# Fitting a minibinder to SSC5D

The binder covers a surface of SSC5D that consists mostly of loops, with acidic residues beside a hydrophobic patch. This target is a soluble scavenger receptor cysteine-rich domain-containing protein from Percomorphaceae. All structures and binding outcomes here come from computational prediction, and none is measured.

Target sequence: MNCISPPTMLCTQIRLAGSTQCSGRVELFNGSTWGTVCDDDWDLRDAEVVCRQLNCGTALSAPGSALFGEGADPILLDDVACSGSERFLTECQSKEMGKHNCKHNEDAGVICSGEHSF

Starting binder, 83 residues: QSLEEIMDEASRLIRKMRNRRMSEARSRREWRKLRSAFRRMNRYVKAHPNLSGAQNRRVRRVAAGYNALIKRLRREFGFISYQ

Computed backbone of the complex, before any changes:
């Protein structure tokens, strides 16, 4: 099961594709495929949600420009505008899923502190 | 180049661009310098996962300043390569 949600499919799963468990390109699952996030308006508030959702401590940076490499799957989110308090990245405001004006050389990433409770 | 030198460079550029009115052309030139410093900071941090708490806090502050400037430049001039 790729989405563990109420009767309405709500996919909240994300992952980091990168060099460490707590840093990398942000990818999310839409129920069918993984995809990337465009770096348009991507900032530390968005990264805070990602880092917290993954239990990776605080956000240190919200790099763009595909710092962690270009993804190959569809770009799923653009203009993500988290307040910073959301529990899941998918709860943040953004353009409609799949709508974007981006290329994969604009893939968003995070660098988290890596501190978390054991 | 040390992380402190990179962060000093980025902080100076952020302060300059925040506190001074600039033409679009000058803003683009200073932005490119800032973008270079920010990319170097991120590469350093990626390569050194065991930074001190003080280093982490300063990295975060520089990143916040950078993000705020990008949003302002996008609104003011419409030129946004986030790269």
């Amino acid at each position: 099961m790729n989405c563990i949600s109420p009767p309405t499919m709500l996919c909240t799963q994300i992952r980091l594709a990168g060099s460490t468990q707590c840093s990398g390109r942000v990818e999310l699952f839409n129920g069918s495929t993984w995809g990337t996030v465009c770096d348009d308006d991507w900032d530390l508030r968005d990264a805070e949600v990602v880092c917290r959702q993954l239990n990776c401590g605080t956000a240190l940076s919200a790099p763009g420009s595909a710092l962690f490499g270009e993804g190959a799957d569809p770009i799923l989110l653009d203009d993500v505008a988290c307040s910073g308090s959301e529990r899941f990245l998918t709860e943040c405001q953004s353009k409609e899923m799949g709508k974007h004006n981006c290329k994969h050389n604009e893939d968003a990433g995070v660098i988290c502190s890596g501190e978390h409770s054991f | 180049q040390s992380l402190e030198e990179i962060m000093d460079e980025a902080s100076r550029l952020i302060r300059k661009m925040r506190n001074r009115r600039m033409s679009e052309a000058r803003s683009r030139r200073e932005w490119r310098k800032l973008r270079s410093a920010f990319r170097r900071m991120n590469r350093y941090v990626k390569a050194h996962p065991n930074l001190s708490g003080a280093q982490n806090r300063r990295v975060r502050r520089v990143a916040a300043g950078y993000n705020a400037l990008i949003k302002r430049l996008r609104r003011e001039f419409g030129f946004i390569s986030y790269q």

The binder meets this surface mainly through helices 2 and 3. Each mutant is made from, and compared with, the working design, meaning the best variant so far.

## Mutant 1

Q: Is the R60I, A63L mutant predicted to gain or lose affinity?

A: Predicted to lose a great deal. In the working design, binder R60 forms a salt bridge with target E48 and a hydrogen bond to the target's A59 backbone, while binder A63 rests against target L44 and S61. Isoleucine cannot make those polar links, and leucine may crowd the site. The mutant cannot be placed reliably, so both explanations are inferences.

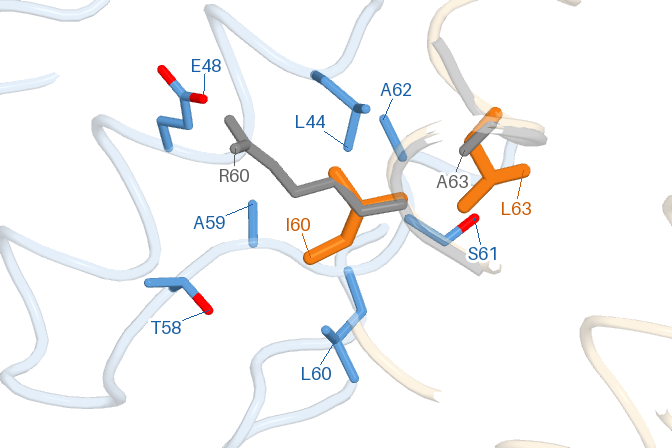
R60I and A63L overlaid on the earlier pose near target L44, E48, A59 and S61, with old side chains gray, new ones orange and target residues blue. These views use one predicted model apiece and draw its polar contacts as dashes; only those that persist from model to model count as bonds in the text.

## Mutant 2

Q: Would R43Y with N56F be a step backward?

A: Yes, predicted binding worsens sharply. Binder R43 only grazes target L67, and binder N56 lies against target L60. Aromatic rings might seem suited to these leucines, but no dependable complex emerges, and the old contacts do not explain why.

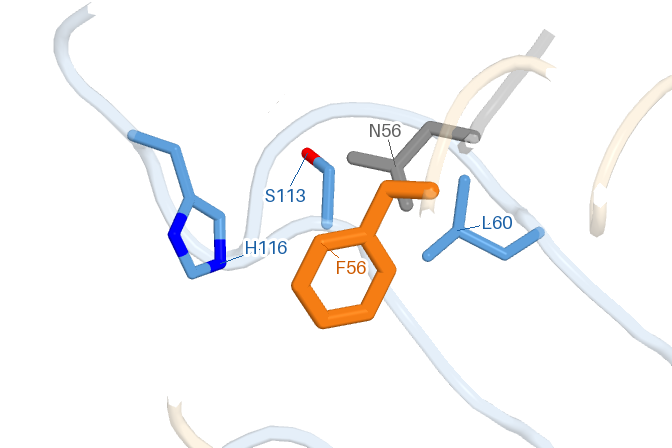
N56F with target L60, S113 and H116.

## Mutant 3

Q: Is R60E modelled as a stronger or weaker binder than the working design?

A: Far weaker, by prediction. Glutamate puts a negative charge where binder R60 pairs with target E48, and it cannot donate a hydrogen bond to the target's A59 backbone. Repulsion and lost bonds probably explain why it finds no settled position.

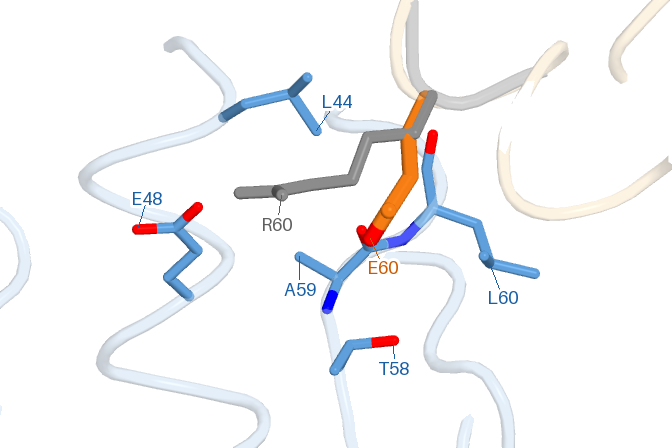
R60E overlaid on the earlier pose near target E48, A59 and L60.

## Mutant 4

Q: Say N67S goes into the binder. Gain, loss, or no real change?

A: A large predicted loss, with no reliable placement. Binder N67 sits against target D43 and hydrogen-bonds to the target's L44 backbone. Serine is also polar, but may be too short to do both.

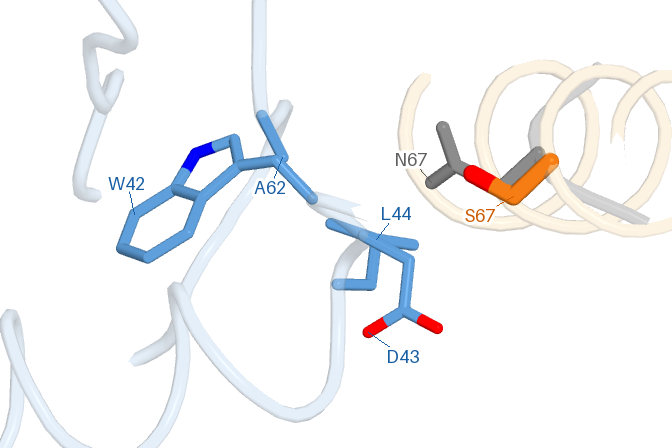
N67S overlaid on the earlier pose near target W42, D43 and L44.

## Mutant 5

Q: Are N42F, R74V and Q83E together predicted to raise or lower affinity?

A: Predicted to lower it greatly. Phenylalanine cannot keep binder N42's hydrogen bond to target S61, nor valine binder R74's salt bridge with target D41. Q83E adds an acid where the binder touches target E106. Any of these could account for the poorly defined complex.

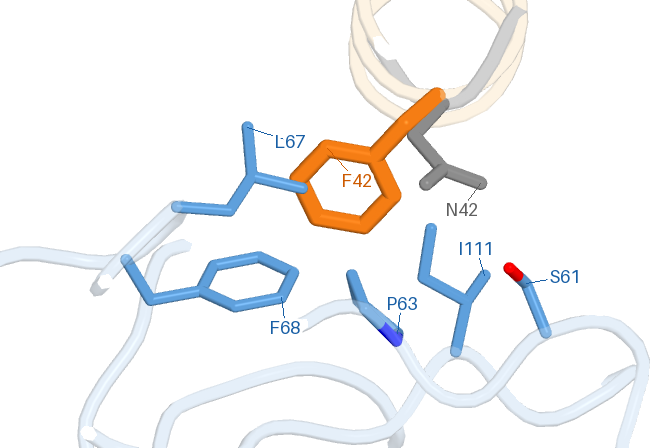
N42F overlaid on the earlier pose near target S61, L67 and I111.

## Mutant 6

Q: Would K46M, A64Y and R74N set the binder back?

A: Yes, modelled binding is far worse. Binder K46 leans on target F68, binder A64 just brushes target L44, and binder R74 pairs with target D41. The lost charge and the bulky tyrosine are both suspects, but these replacements cannot be judged separately.

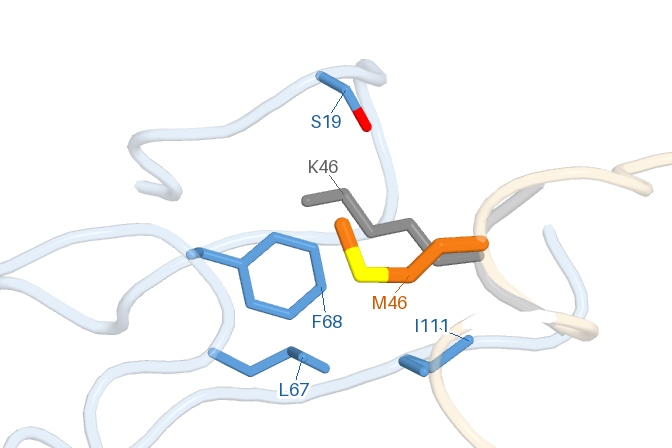
K46M overlaid on the earlier pose near target F68 and I111.

## Mutant 7

Q: Is N56L with A64M and N67K expected to bind more strongly or more weakly?

A: Much more weakly, in the prediction. Leucine looks compatible with target L60, and lysine with target D43, yet no convincing complex forms. Lysine may miss binder N67's bond to the target backbone, or methionine may crowd target L44.

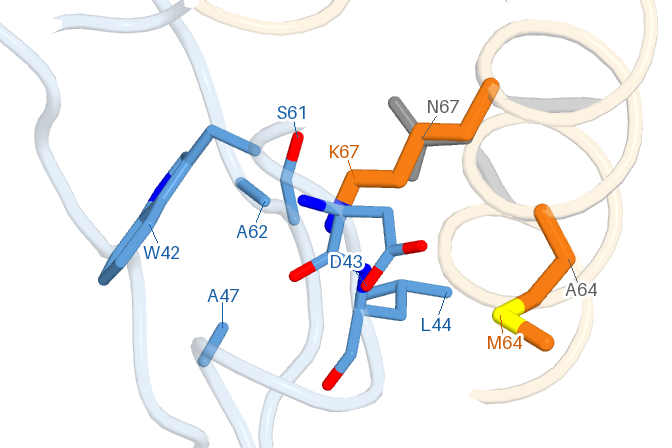
N67K and A64M overlaid on the earlier pose near target W42, D43 and L44.

## Mutant 8

Q: Suppose the binder carries A63R. Gain, loss, or no real change?

A: A large computed loss. Binder A63 tucks its methyl group against target L44 and S61. Arginine probably has too little room there, which would keep helix 3 from seating.

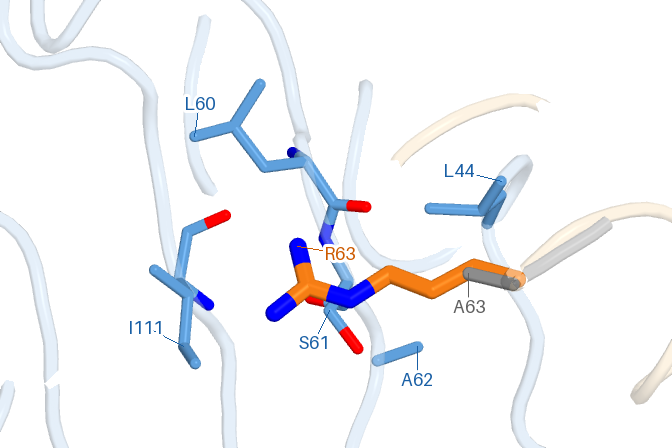
A63R overlaid on the earlier pose near target L44, L60 and S61.

## Mutant 9

Q: Is V59A with N67L expected to gain or lose affinity?

A: Expected to lose heavily. Alanine would shrink binder V59's contact with target L60, while leucine, though close to binder N67 in size, cannot hydrogen-bond to the target's L44 backbone. The mutant's position is uncertain, and either replacement may contribute.

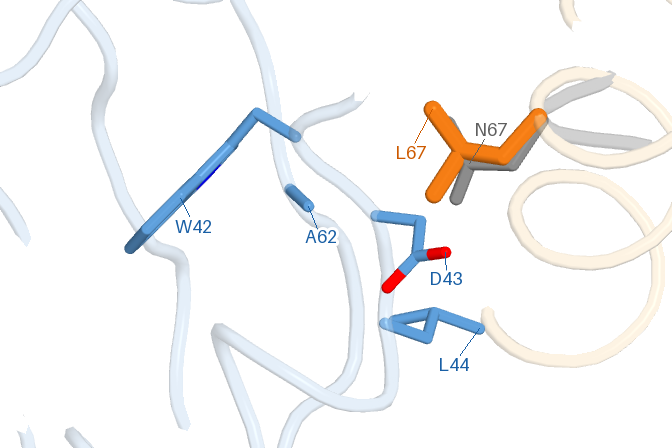
N67L overlaid on the earlier pose near target W42, D43 and L44.

## Mutant 10

Q: Would I80K be a step backward?

A: No, a predicted step forward, and this becomes the working design. Binder I80, in the C-terminal loop, has no lasting contact with the target. Lysine just reaches target D40, and binder Q83 gains a hydrogen bond to the target's W42 backbone. Positive charge plausibly draws the tail toward this acidic region.

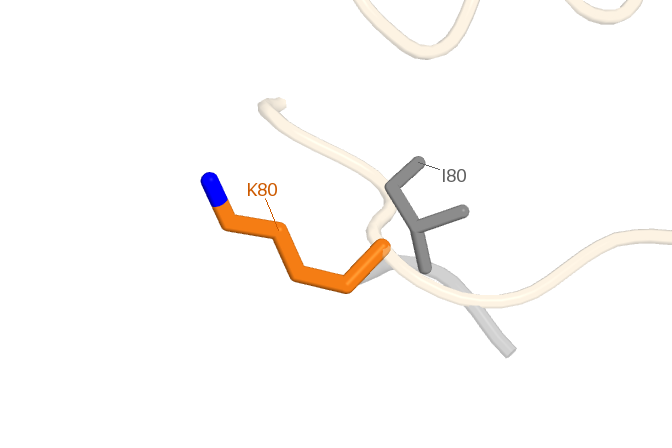
I80K, with no target residue close enough to be drawn.

## Mutant 11

Q: Is N56R predicted to be stronger or weaker than the working design?

A: Weaker, as modelled, so it is not kept. Both side chains lie against target L60, and binder K71 and R74 even gain contacts with target D41 and D40, respectively. The contacts do not explain the decline.

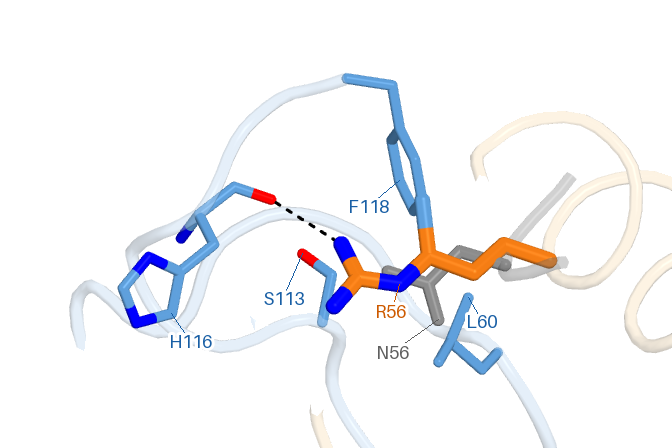
N56R with target L60, S113, H116 and F118.

## Mutant 12

Q: Say V59W is introduced. Gain, loss, or no real change?

A: A large expected loss, leaving no trustworthy placement. Binder V59 fits against target L60. Tryptophan is hydrophobic too, but its double ring is probably too big for the space.

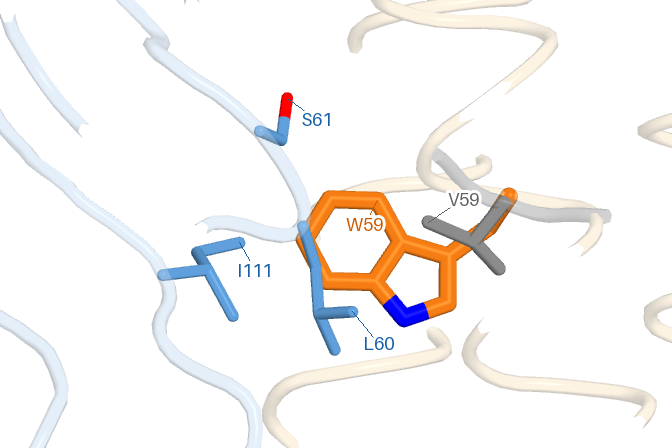
V59W overlaid on the earlier pose near target L60, S61 and I111.

## Mutant 13

Q: Is the M17I, P49G, N56Q mutant predicted to gain or lose affinity?

A: Predicted to gain, and all three replacements carry forward. Binder positions 17 and 49 have no steady target contact before or after, and binder Q56 stays against target L60. Elsewhere, binder R39 gains contact with target L67 and a hydrogen bond to the target's S65 backbone. Binder N67 gains a bond to the target's W42 backbone as binder Q83 loses its own. The binder may sit a little differently, but no single replacement can be credited.

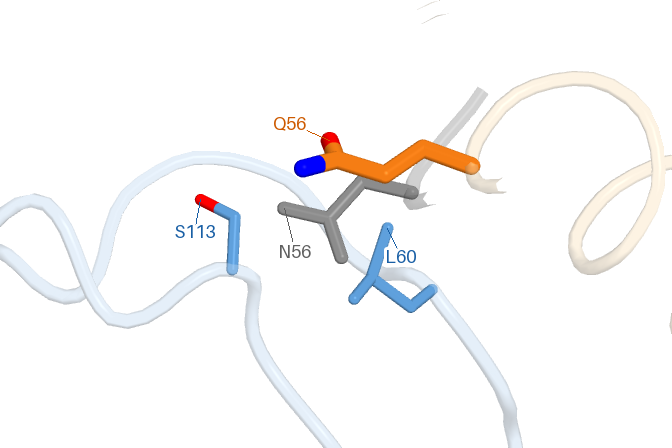
N56Q with target L60 and S113.

## Mutant 14

Q: Would N42W, K46S and K80N be a step backward?

A: Yes, a large predicted one. Binder N42 hydrogen-bonds to target S61 and touches target L67 and I111, where tryptophan may not fit. Serine offers target F68 less surface than lysine does. Binder K80 by now forms salt bridges with target D40 and E106, which neutral asparagine cannot keep.

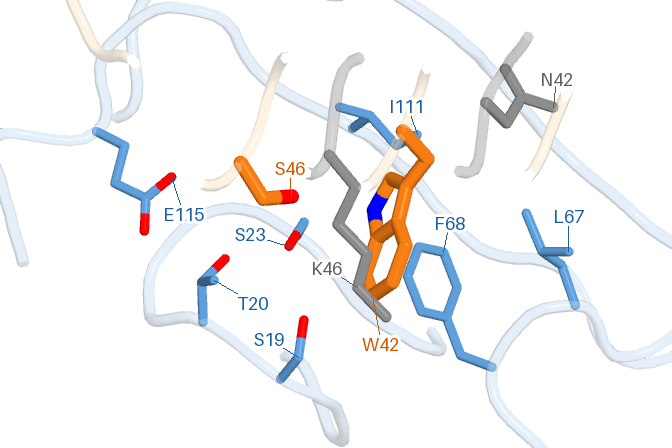
N42W and K46S with target L67, F68 and I111.

## Mutant 15

Q: Is R74E with S81T predicted to be a stronger or weaker binder?

A: Far weaker in the model, with no well-defined complex. Binder R74 now forms salt bridges with target D40, D41 and D79, so glutamate would face three like charges. Repulsion is a plausible cause, though threonine could also disturb binder S81's hydrogen bonds to target D39 and S65.

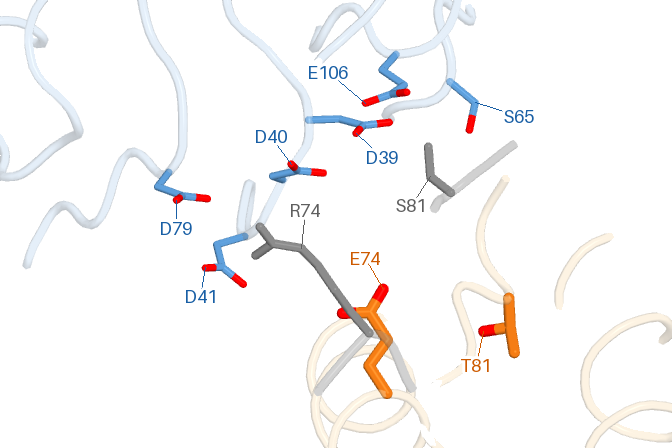
R74E and S81T with target D39, D40, D41, S65 and D79.

## Mutant 16

Q: Suppose F38N, A64V and N67V come together. Gain, loss, or no real change?

A: A large predicted loss. F38N removes a ring that rests on target P63, A64V adds bulk near target L44, and N67V forfeits a hydrogen bond to the target's W42 backbone. The result agrees with the other mutants at binder position 67, although only N67S tests that position alone.

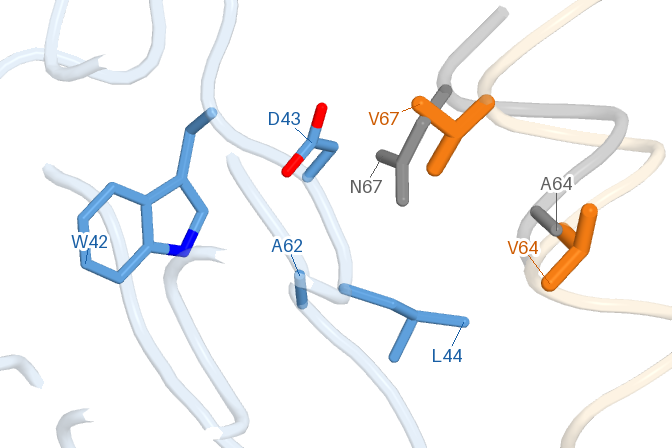
N67V and A64V with target W42, D43 and L44.

## Mutant 17

Q: Is K46V with Q56R expected to gain or lose affinity?

A: Expected to gain, and both are kept. Binder V46 retains lysine's contact with target F68 and adds target I111, while binder R56, like glutamine, lies against target L60. Since arginine at 56 fares worse than asparagine in mutant 11, valine's hydrophobic fit is a tempting explanation. The background differs, however, and neither replacement is isolated here.

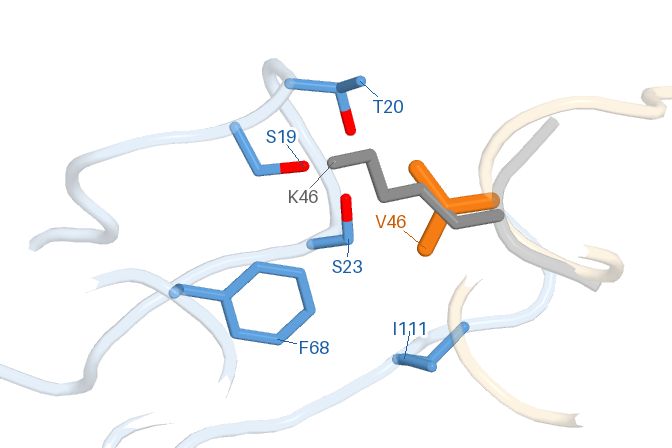
K46V with target S23, F68 and I111.

## What the predictions favor

Mutant 17 is the best design overall and is predicted to bind far better than the start. It carries M17I, K46V, P49G, N56R and I80K.

Final sequence: QSLEEIMDEASRLIRKIRNRRMSEARSRREWRKLRSAFRRMNRYVVAHGNLSGAQRRRVRRVAAGYNALIKRLRREFGFKSYQ

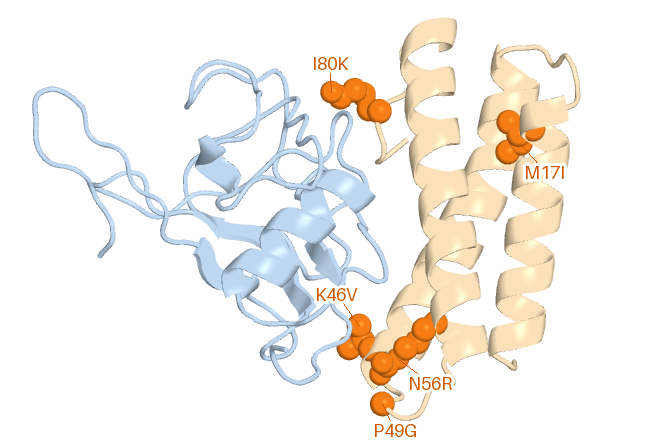
The final complex, with the target pale blue, the binder pale orange and side chains that differ from the start as orange spheres.

The predictions favor positive charge facing the target's acids: binder R60 at target E48, binder K71 at target D43, binder R74 at target D40 and D41, and binder K80 at target D40 and E106. Hydrogen bonds join binder N67 to the target's W42 and L44 backbone, binder N42 to target S61, and binder R39 and S81 to target S65.

On the hydrophobic patch, the predictions favor compact side chains: binder A63 at target L44, binder V59 at target L60, and, less certainly, binder V46 at target F68 and I111. Binder position 56 accommodates several polar residues, with no simple ranking.

The clearest things to avoid in the binder are charge reversal at 60, a shorter side chain at 67, and bulk at 59 or 63. Losing the charge at 74 or placing an aromatic ring at 42 also looks unfavorable, though that evidence comes only from combined replacements.